# Nanobody substitutions against a nucleotidyltransferase domain protein

The target is the polymerase beta nucleotidyltransferase domain-containing protein from Anaerolineae.

Target sequence: MSIDIKAAKKSFVARQQKRFEQQETIRIAVLDKVRKAIPAIVARYADVEAVYLFGSILRPGAFTYDSDIDVAVEKISAEEYFRLWQDLETALPDWAIDLRDLPPDTNFTRQIYRTGEKIYGG

Starting nanobody, numbered sequentially rather than by an antibody scheme: QVQLQESGGGLVQAGGSLRLSCAASGHVLSILNAGWFRQAPGKEREFVGAIFDSDDTTSYADSVKDRFTISRDNAKNTVYLEMNNLKPEDTAVYYCAAKLVVTLGGGYLKSGLYWGQGTQVTVSS

Backbone model:
């Protein structure tokens, strides 16, 4: 048995490009949806100062069916945290929401300020 | 199948005590943030208290402060609500909610919000 290694590599690369494009179509659609839906929901929460997206939704090729929508919230009480999480999952039922608070002076919070996309607040 | 299940509810006289448990079952690696809520008939669900994963910080509604205590046992994937000096107005169905880390097989992990099905607490005068 002989296999044309160059043809197999070409076929593999073509399949990977198609998967990338399919995943990117989904990522862009979900990103557009959450940029509108999440601020509308959070507006009902008077003490929330800011909301950021982070994680794979912001990276080309990184967002898949199994990905969470990663959301970080600045200024949220314990009561508001679980209520907001339920509101987000109700509005976005096809994906799991990873809701994170932003405690001051942590490496996580600094990373979110540096690399996240602010979608709500000043 | 991943589930949260409350237990320990029942009928108790005013001034009495009850301990509720919220156990995670299924392919669960850990419980992170967890909270307790309650709903009396004809009323909206209200916050009772919560415990945050990062430092075990707890927060309580004013109506239960100093009477209720939340704790957890990470080895058993269980969160507790210790209720003391119970009053008739504490009568409600009590629900737990938690962020769980679950295993999907092949070493893949996922987290999500789960709600329990509720346990009835009735405080008689």
């Amino acid at each position: 048995m002989s296999i044309d290694i160059k043809a197999a590599k070409k076929s593999f690369v073509a399949r990977q490009q198609k998967r990338f494009e399919q995943q990117e179509t989904i990522r862009i659609a979900v990103l557009d949806k959450v940029r509108k839906a999440i601020p509308a929901i959070v507006a009902r929460y008077a003490d929330v100062e800011a909301v950021y997206l982070f994680g794979s939704i912001l990276r080309p090729g990184a967002f898949t069916y199994d990905s969470d929508i990663d959301v970080a919230v600045e200024k949220i009480s314990a009561e508001e945290y679980f209520r907001l999480w339920q509101d987000l999952e109700t509005a976005l039922p096809d994906w799991a929401i990873d809701l994170r608070d932003l405690p001051p002076d942590t490496n996580f919070t600094r990373q979110i300020y540096r690399t996240g996309e602010k979608i709500y607040g000043g | 199948q991943v589930q949260l299940q409350e237990s320990g509810g029942g009928l108790v006289q005013a001034g009495g005590s009850l301990r509720l448990s919220c156990a995670a079952s299924g392919h669960v690696l850990s419980i992170l943030n967890a909270g307790w809520f309650r709903q009396a008939p004809g009323k909206e669900r209200e916050f009772v208290g919560a415990i945050f994963d990062s430092d075990d910080t707890t927060s309580y509604a004013d109506s239960v402060k100093d009477r209720f205590t939340i704790s957890r046992d990470n080895a058993k994937n269980t969160v507790y609500l210790e209720m003391n000096n119970l009053k008739p107005e504490d009568t409600a169905v009590y629900y737990c909610a938690a962020k769980l880390v679950v295993t999907l097989g092949g070493g893949y992990l996922k987290s999500g919000l789960y709600w329990g099905q509720g346990t009835q607490v009735t405080v008689s005068s």

All structures and binding outcomes here are computed predictions, untested by experiment.

## 1. Ala50→Val/Ser59→Pro

In the binder's CDR2, Ala50 grazes target Ala78 and Phe82, and Ser59 grazes Ala78. Predicted binding is far weaker, so the starting sequence remains the working design. No reliable complex emerges; crowding by valine or backbone strain from proline may be responsible.

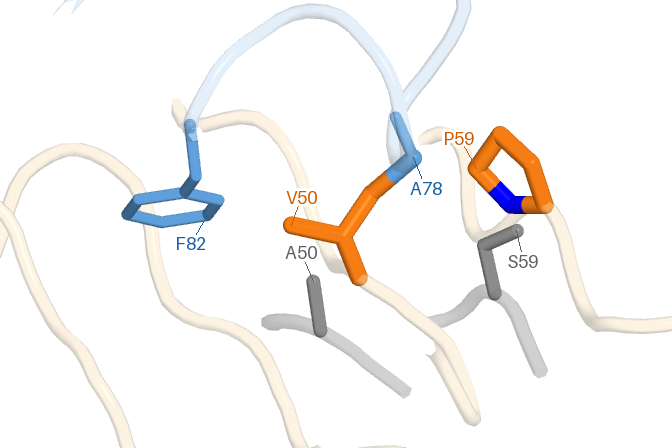
Ala50→Val/Ser59→Pro near target Ala78 and Phe82, with old side chains gray, new ones orange and target residues blue. Here and below, any dashes link polar atoms that lie close in one sampled model; the discussion ignores those that don't recur across predictions.

## 2. Asn33→Asp

Binder Asn33, in CDR1, rests against target Tyr81 and hydrogen-bonds to it. Computed binding is essentially unchanged, and the substitution is not kept. Aspartate retains the packing but loses the bond and sits near the like charge of target Asp101, apparently at little cost.

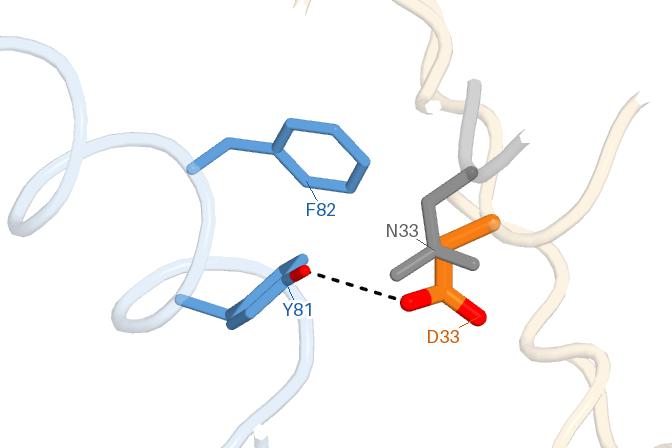
Asn33→Asp beside target Tyr81 and Phe82.

## 3. Ile31→Met/Phe52→Met

Binder Ile31 in CDR1 has no persistent target contact, while Phe52 in CDR2 lies against target Ala78 and Tyr81. The variant comes out ahead in the prediction and becomes the working design. Met52 keeps the same partners and Met31 gains none, so the contacts do not explain the improvement.

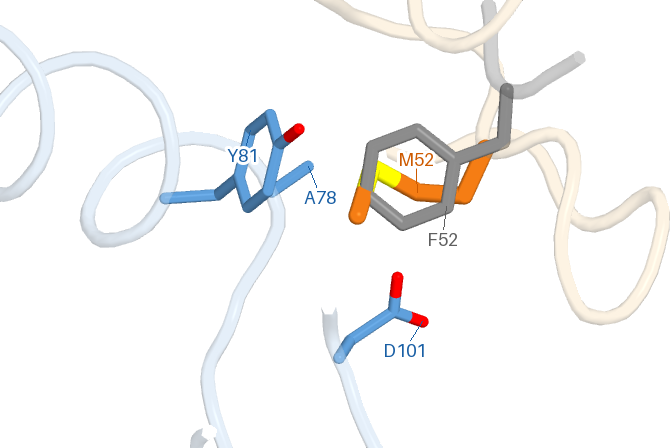
Phe52→Met with target Ala78, Tyr81 and Asp101.

## 4. Met52→Phe/Asp55→Gly/Lys99→Arg

Binder Met52 touches target Ala78 and Tyr81, and binder Asp55 has no stable partner. In CDR3, Lys99 lies against target Trp85 and forms a salt bridge with Asp98, close to Arg100. Computed binding goes up, and all three substitutions are carried forward.

Arg99 keeps these interactions and now also packs against target Arg100 despite their shared charge. Binder Phe52 reaches target Asp101, and binder Ser111 meets target Asp98. Arginine's broad, flat end may suit this patch, but no substitution can be credited individually.

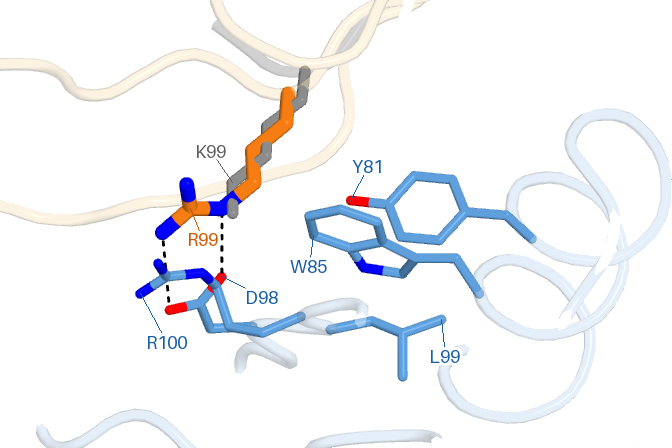
Lys99→Arg among target Trp85, Asp98 and Arg100.

## 5. Phe52→Leu/Leu113→Ile

Binder Phe52 contacts target Ala78, Tyr81 and Asp101, while Leu113 in CDR3 sits against target Phe82 and Trp85. The pair is predicted to be very harmful and is dropped. Leu52 retains only Ala78, whereas Ile113 keeps both partners. Elsewhere, binder Ser54 and Ser111 gain hydrogen bonds, but Ser111 loses its packing and Lys110 its bond to the target Asp66 backbone. Either the missing ring or the altered branching could contribute.

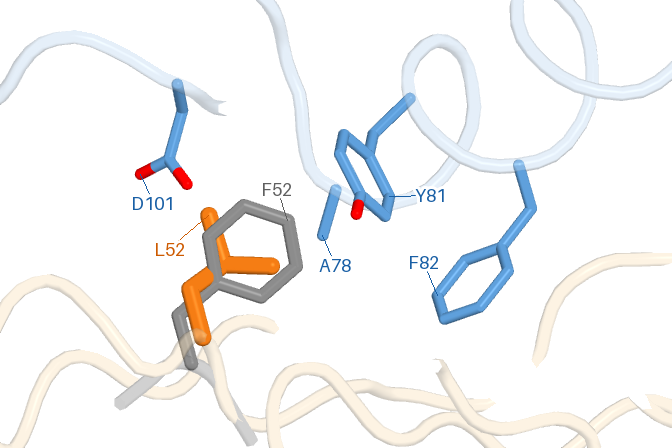
Phe52→Leu with target Ala78, Tyr81, Phe82 and Asp101.

## 6. Ala34→Gly/Gly35→Ser/Arg99→Lys

Binder Ala34 and Gly35 in CDR1 skim target Phe82, and binder Arg99 engages target Trp85, Asp98 and Arg100. Computed binding goes down sharply, and the working design stands. The binder cannot be placed reliably. Because earlier designs accommodate Lys99, the CDR1 substitutions are the likelier cause.

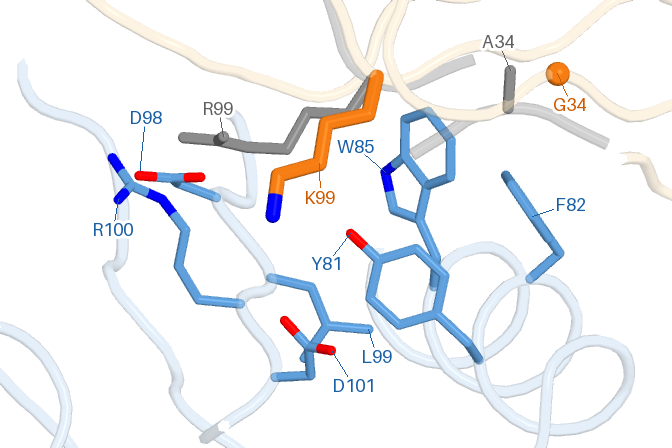
Arg99→Lys and Ala34→Gly near target Phe82, Trp85 and Asp98.

## 7. Ser59→Asp/Ala97→Arg/Ser111→Gly

Binder Ser59 grazes target Ala78; in CDR3, Ala97 touches target Phe82 and Ser111 touches target Asp98. The combination is computed to be unfavorable and is set aside. Arg97 still meets Phe82, but Gly111 makes only faint contacts, and Asp59 brushes the acidic target Glu79. Binder Asn33 loses its bond to target Tyr81, and binder Trp115 leaves target Gln86, suggesting a wider shift in fit.

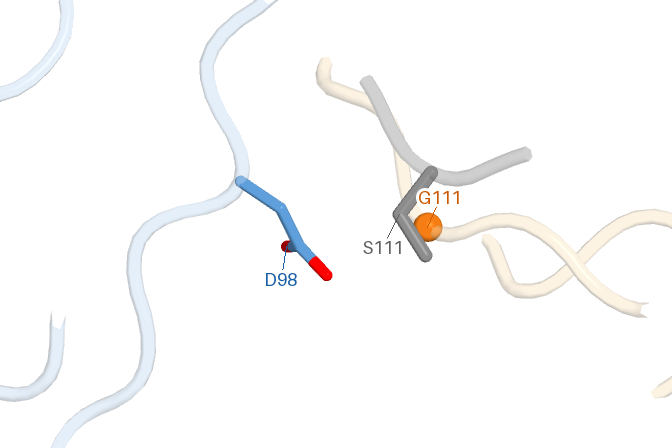
Ser111→Gly beside target Asp98.

## 8. Gly35→Ile/Ala97→Gln/Ala98→Tyr

All three binder residues border target Phe82, Ala97 closely and the others marginally. This variant comes out far behind in the prediction and is discarded. No dependable bound structure results, plausibly because the larger side chains take up room that Phe82 needs.

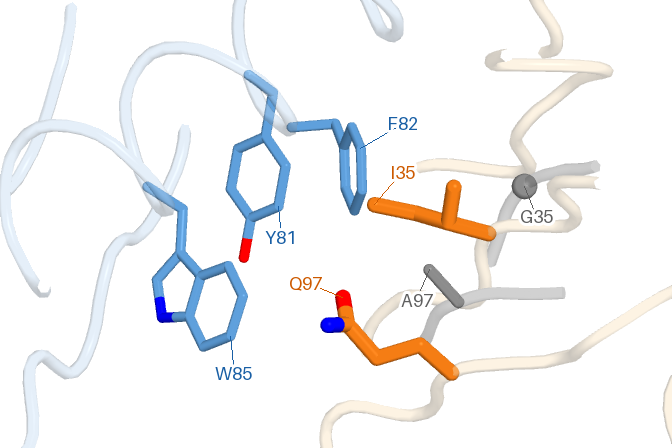
Gly35→Ile and Ala97→Gln near target Tyr81, Phe82 and Trp85.

## 9. Phe52→Met

The ring of binder Phe52 spans target Ala78, Tyr81 and Asp101. Its replacement is predicted to be harmless but brings no gain, so phenylalanine stays. Methionine keeps Ala78 and Tyr81, suggesting that the Asp101 contact is dispensable. This also points to Met31 as the source of the gain in variant 3, although the backgrounds differ.

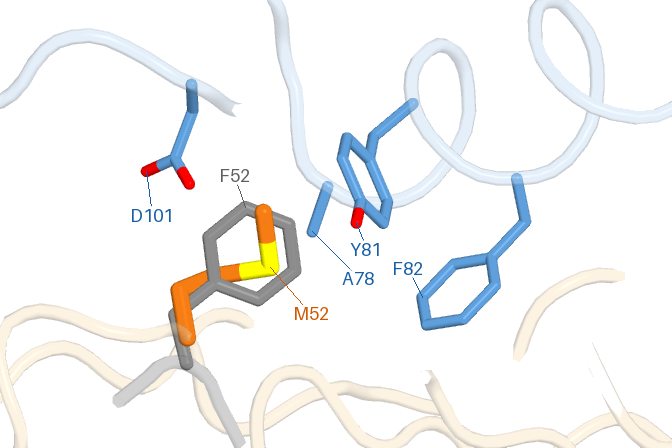
Phe52→Met with target Ala78, Tyr81, Phe82 and Asp101.

## 10. Gly112→Ile/Leu113→Trp

Binder Gly112 lightly touches target Trp85 and Ile97, and binder Leu113 rests on target Phe82 and Trp85. Predicted binding is much weaker, and neither substitution is retained. The complex is too uncertain to assign contacts, but the added bulk may keep CDR3 from settling against the target helix.

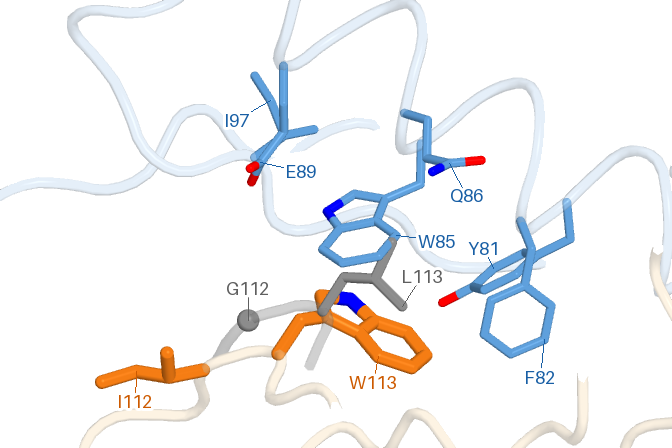
Gly112→Ile/Leu113→Trp near target Phe82, Trp85 and Ile97.

## 11. Arg99→His/Leu113→Ile

Binder Arg99 pairs with target Asp98 and touches Trp85 and Arg100, while binder Leu113 covers target Phe82 and Trp85. Computed binding goes down, leaving the working design unchanged. His99 keeps Trp85 and hydrogen-bonds to target Tyr81, but loses the salt bridge and the Arg100 contact. The lost charge pair may matter, though Ile113 could contribute despite keeping its partners.

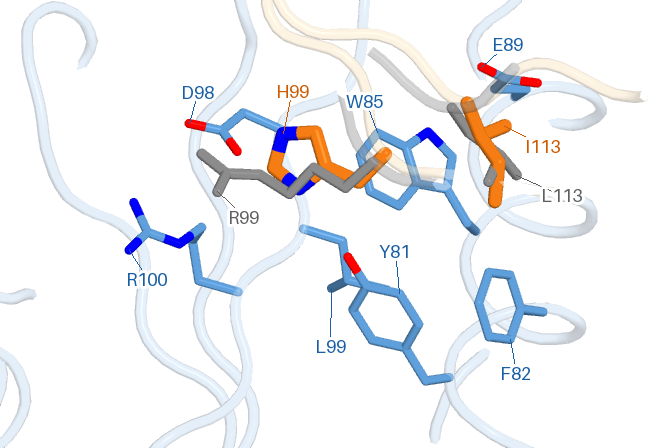
Arg99→His/Leu113→Ile among target Tyr81, Phe82, Trp85 and Asp98.

## 12. Tyr108→Lys

Binder Tyr108, in CDR3, makes no lasting contact with the target. The substitution is predicted to be helpful and joins the working design. Lys108 has no stable partner either, and hydrogen bonds disappear between binder Asn33 and target Tyr81 and between binder Lys110 and target Asp66. The contacts leave the gain unexplained; longer-range attraction to the site's acidic residues is one possibility.

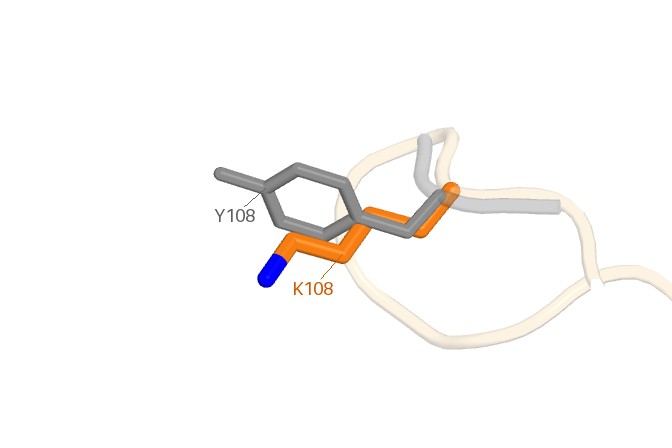
Tyr108→Lys, with no target residue near enough to draw.

## 13. Leu113→Ile

Binder Leu113 lies against the rings of target Phe82 and Trp85. This single substitution is computed to be highly unfavorable, so leucine stays. Isoleucine touches both rings, but binder Phe52 loses a contact it now has with target Phe82, and binder Ser111 trades packing for a hydrogen bond at target Asp98. Branching nearer the backbone probably disturbs the fit, and may also contribute in variants 5 and 11.

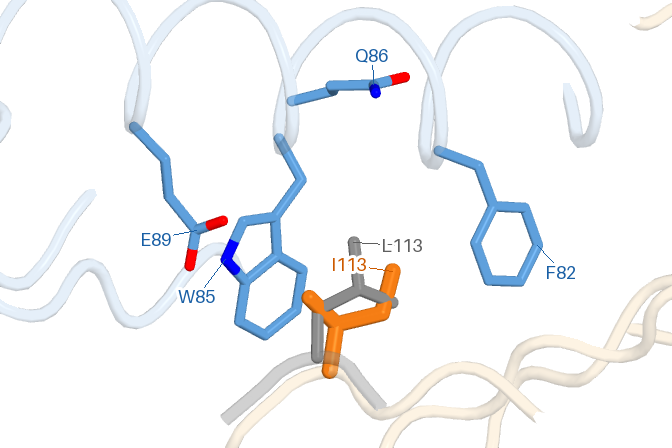
Leu113→Ile with target Phe82, Trp85, Gln86 and Glu89.

## 14. Ala34→Pro/Ala97→Leu/Gly112→Ala

Binder Ala97 contacts target Phe82, which binder Ala34 only skims, and binder Gly112 grazes target Trp85. The variant falls far behind in the prediction and is not adopted. Pro34 and Leu97 remain by Phe82, but Ala112 has no stable contact. Binder Asn33 loses its current hydrogen bond to target Asp101 as binder Ser54 gains one, and binder Phe52 and Ser111 both lose packing. Backbone strain or extra bulk may be shifting the binder.

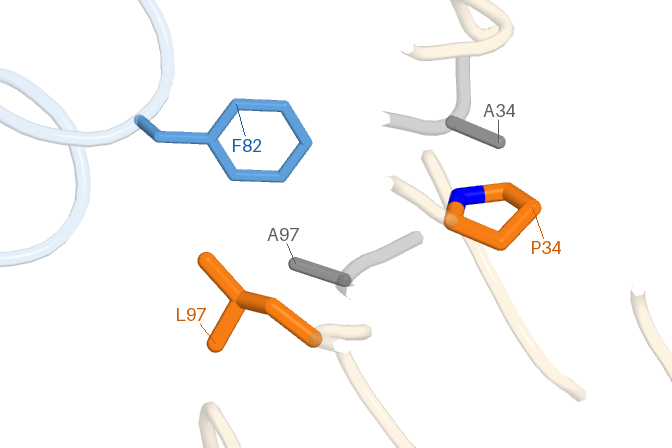
Ala34→Pro and Ala97→Leu beside target Phe82.

## 15. Gly35→Arg

Binder Gly35 sits at the edge of contact with target Phe82. Computed binding drops steeply, and glycine is retained. No trustworthy complex is obtained, as with the variants carrying serine or isoleucine here. The position probably has little room for a side chain.

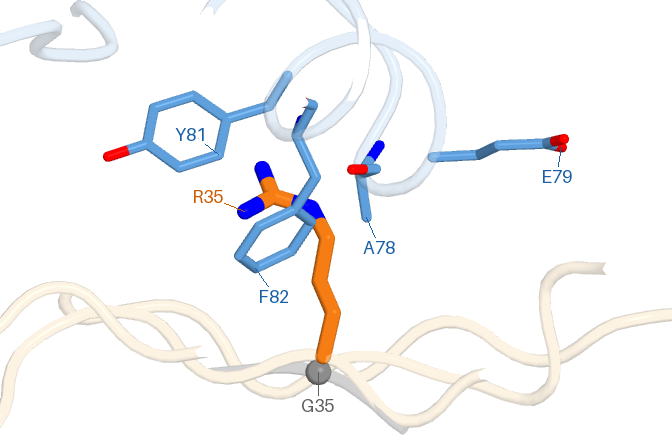
Gly35→Arg overlaid on the working design's pose, near target Ala78, Glu79, Tyr81 and Phe82.

## 16. Asn33→His/Ala34→Met

Binder Asn33 touches target Tyr81 and hydrogen-bonds to Asp101, while binder Ala34 grazes target Phe82. Predicted binding is weaker, and the pair is dropped. His33 preserves both interactions and adds packing against Asp101, and Met34 stays marginal. However, binder Phe52 loses target Phe82 and Asp101, perhaps displaced by the larger side chains.

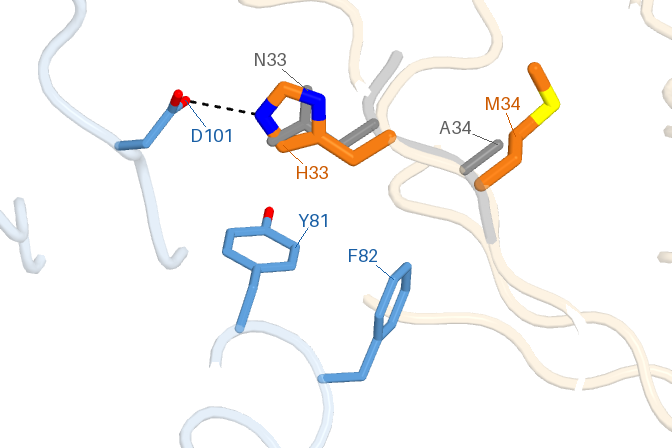
Asn33→His/Ala34→Met with target Tyr81, Phe82 and Asp101.

## 17. Arg99→Lys/Ser111→Arg

Binder Arg99 and Ser111 both meet target Asp98, and Arg99 also touches target Trp85 and Arg100. The pair is predicted to be harmful and is not kept. Lys99 holds Trp85 and the salt bridge and bonds to the target Leu99 backbone, but no longer packs against Arg100. Arg111 touches Asp98 while bringing another positive charge near Arg100. That repulsion may contribute, as may contacts lost by binder Asn33, Phe52 and Ser54.

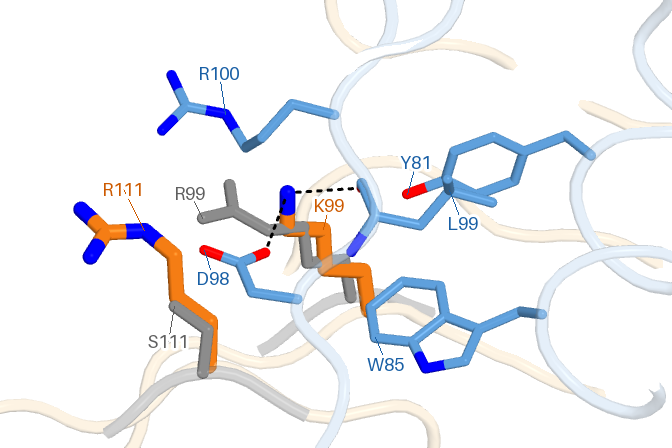
Arg99→Lys/Ser111→Arg among target Trp85, Asp98, Leu99 and Arg100.

## The resulting design and the target's preferences

Variant 12 is the best overall, with far stronger predicted binding than the start. It carries Ile31→Met/Asp55→Gly/Lys99→Arg/Tyr108→Lys.

Final sequence: QVQLQESGGGLVQAGGSLRLSCAASGHVLSMLNAGWFRQAPGKEREFVGAIFDSGDTTSYADSVKDRFTISRDNAKNTVYLEMNNLKPEDTAVYYCAARLVVTLGGGKLKSGLYWGQGTQVTVSS

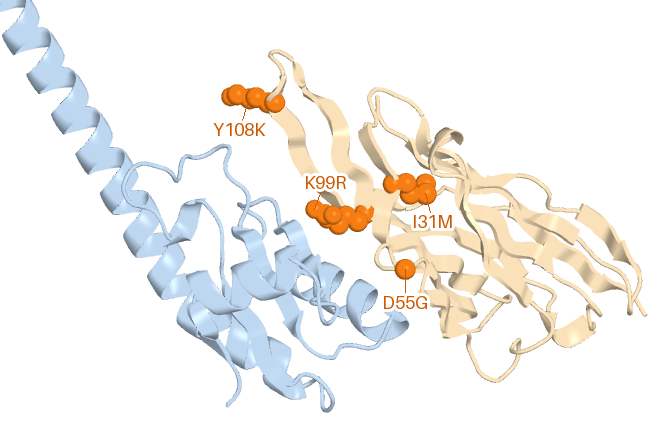
The final complex, with the target pale blue, the binder pale orange and side chains that differ from the start as orange spheres.

The predictions favor a closely fitted hydrophobic surface over the target helix bearing Ala78, Tyr81, Phe82 and Trp85. On the binder, this means leucine at 113 and phenylalanine or methionine at 52, supported by framework Phe37, Phe47 and Trp115, which no variant alters. Small binder residues appear preferable around the target's rings, most clearly Gly35 and, on evidence from combined substitutions only, Ala34, Ala50, Ala97 and Gly112.

Along the neighboring target strand, the favored design places Arg99 and Ser111 at target Asp98, and Asn33 at target Asp101. Binder Lys108, and possibly Met31, improve predicted binding without stable contacts. The predictions argue against isoleucine at binder position 113 and added bulk around target Phe82 and, more tentatively, against losing the salt bridge to target Asp98 or adding positive charge beside target Arg100.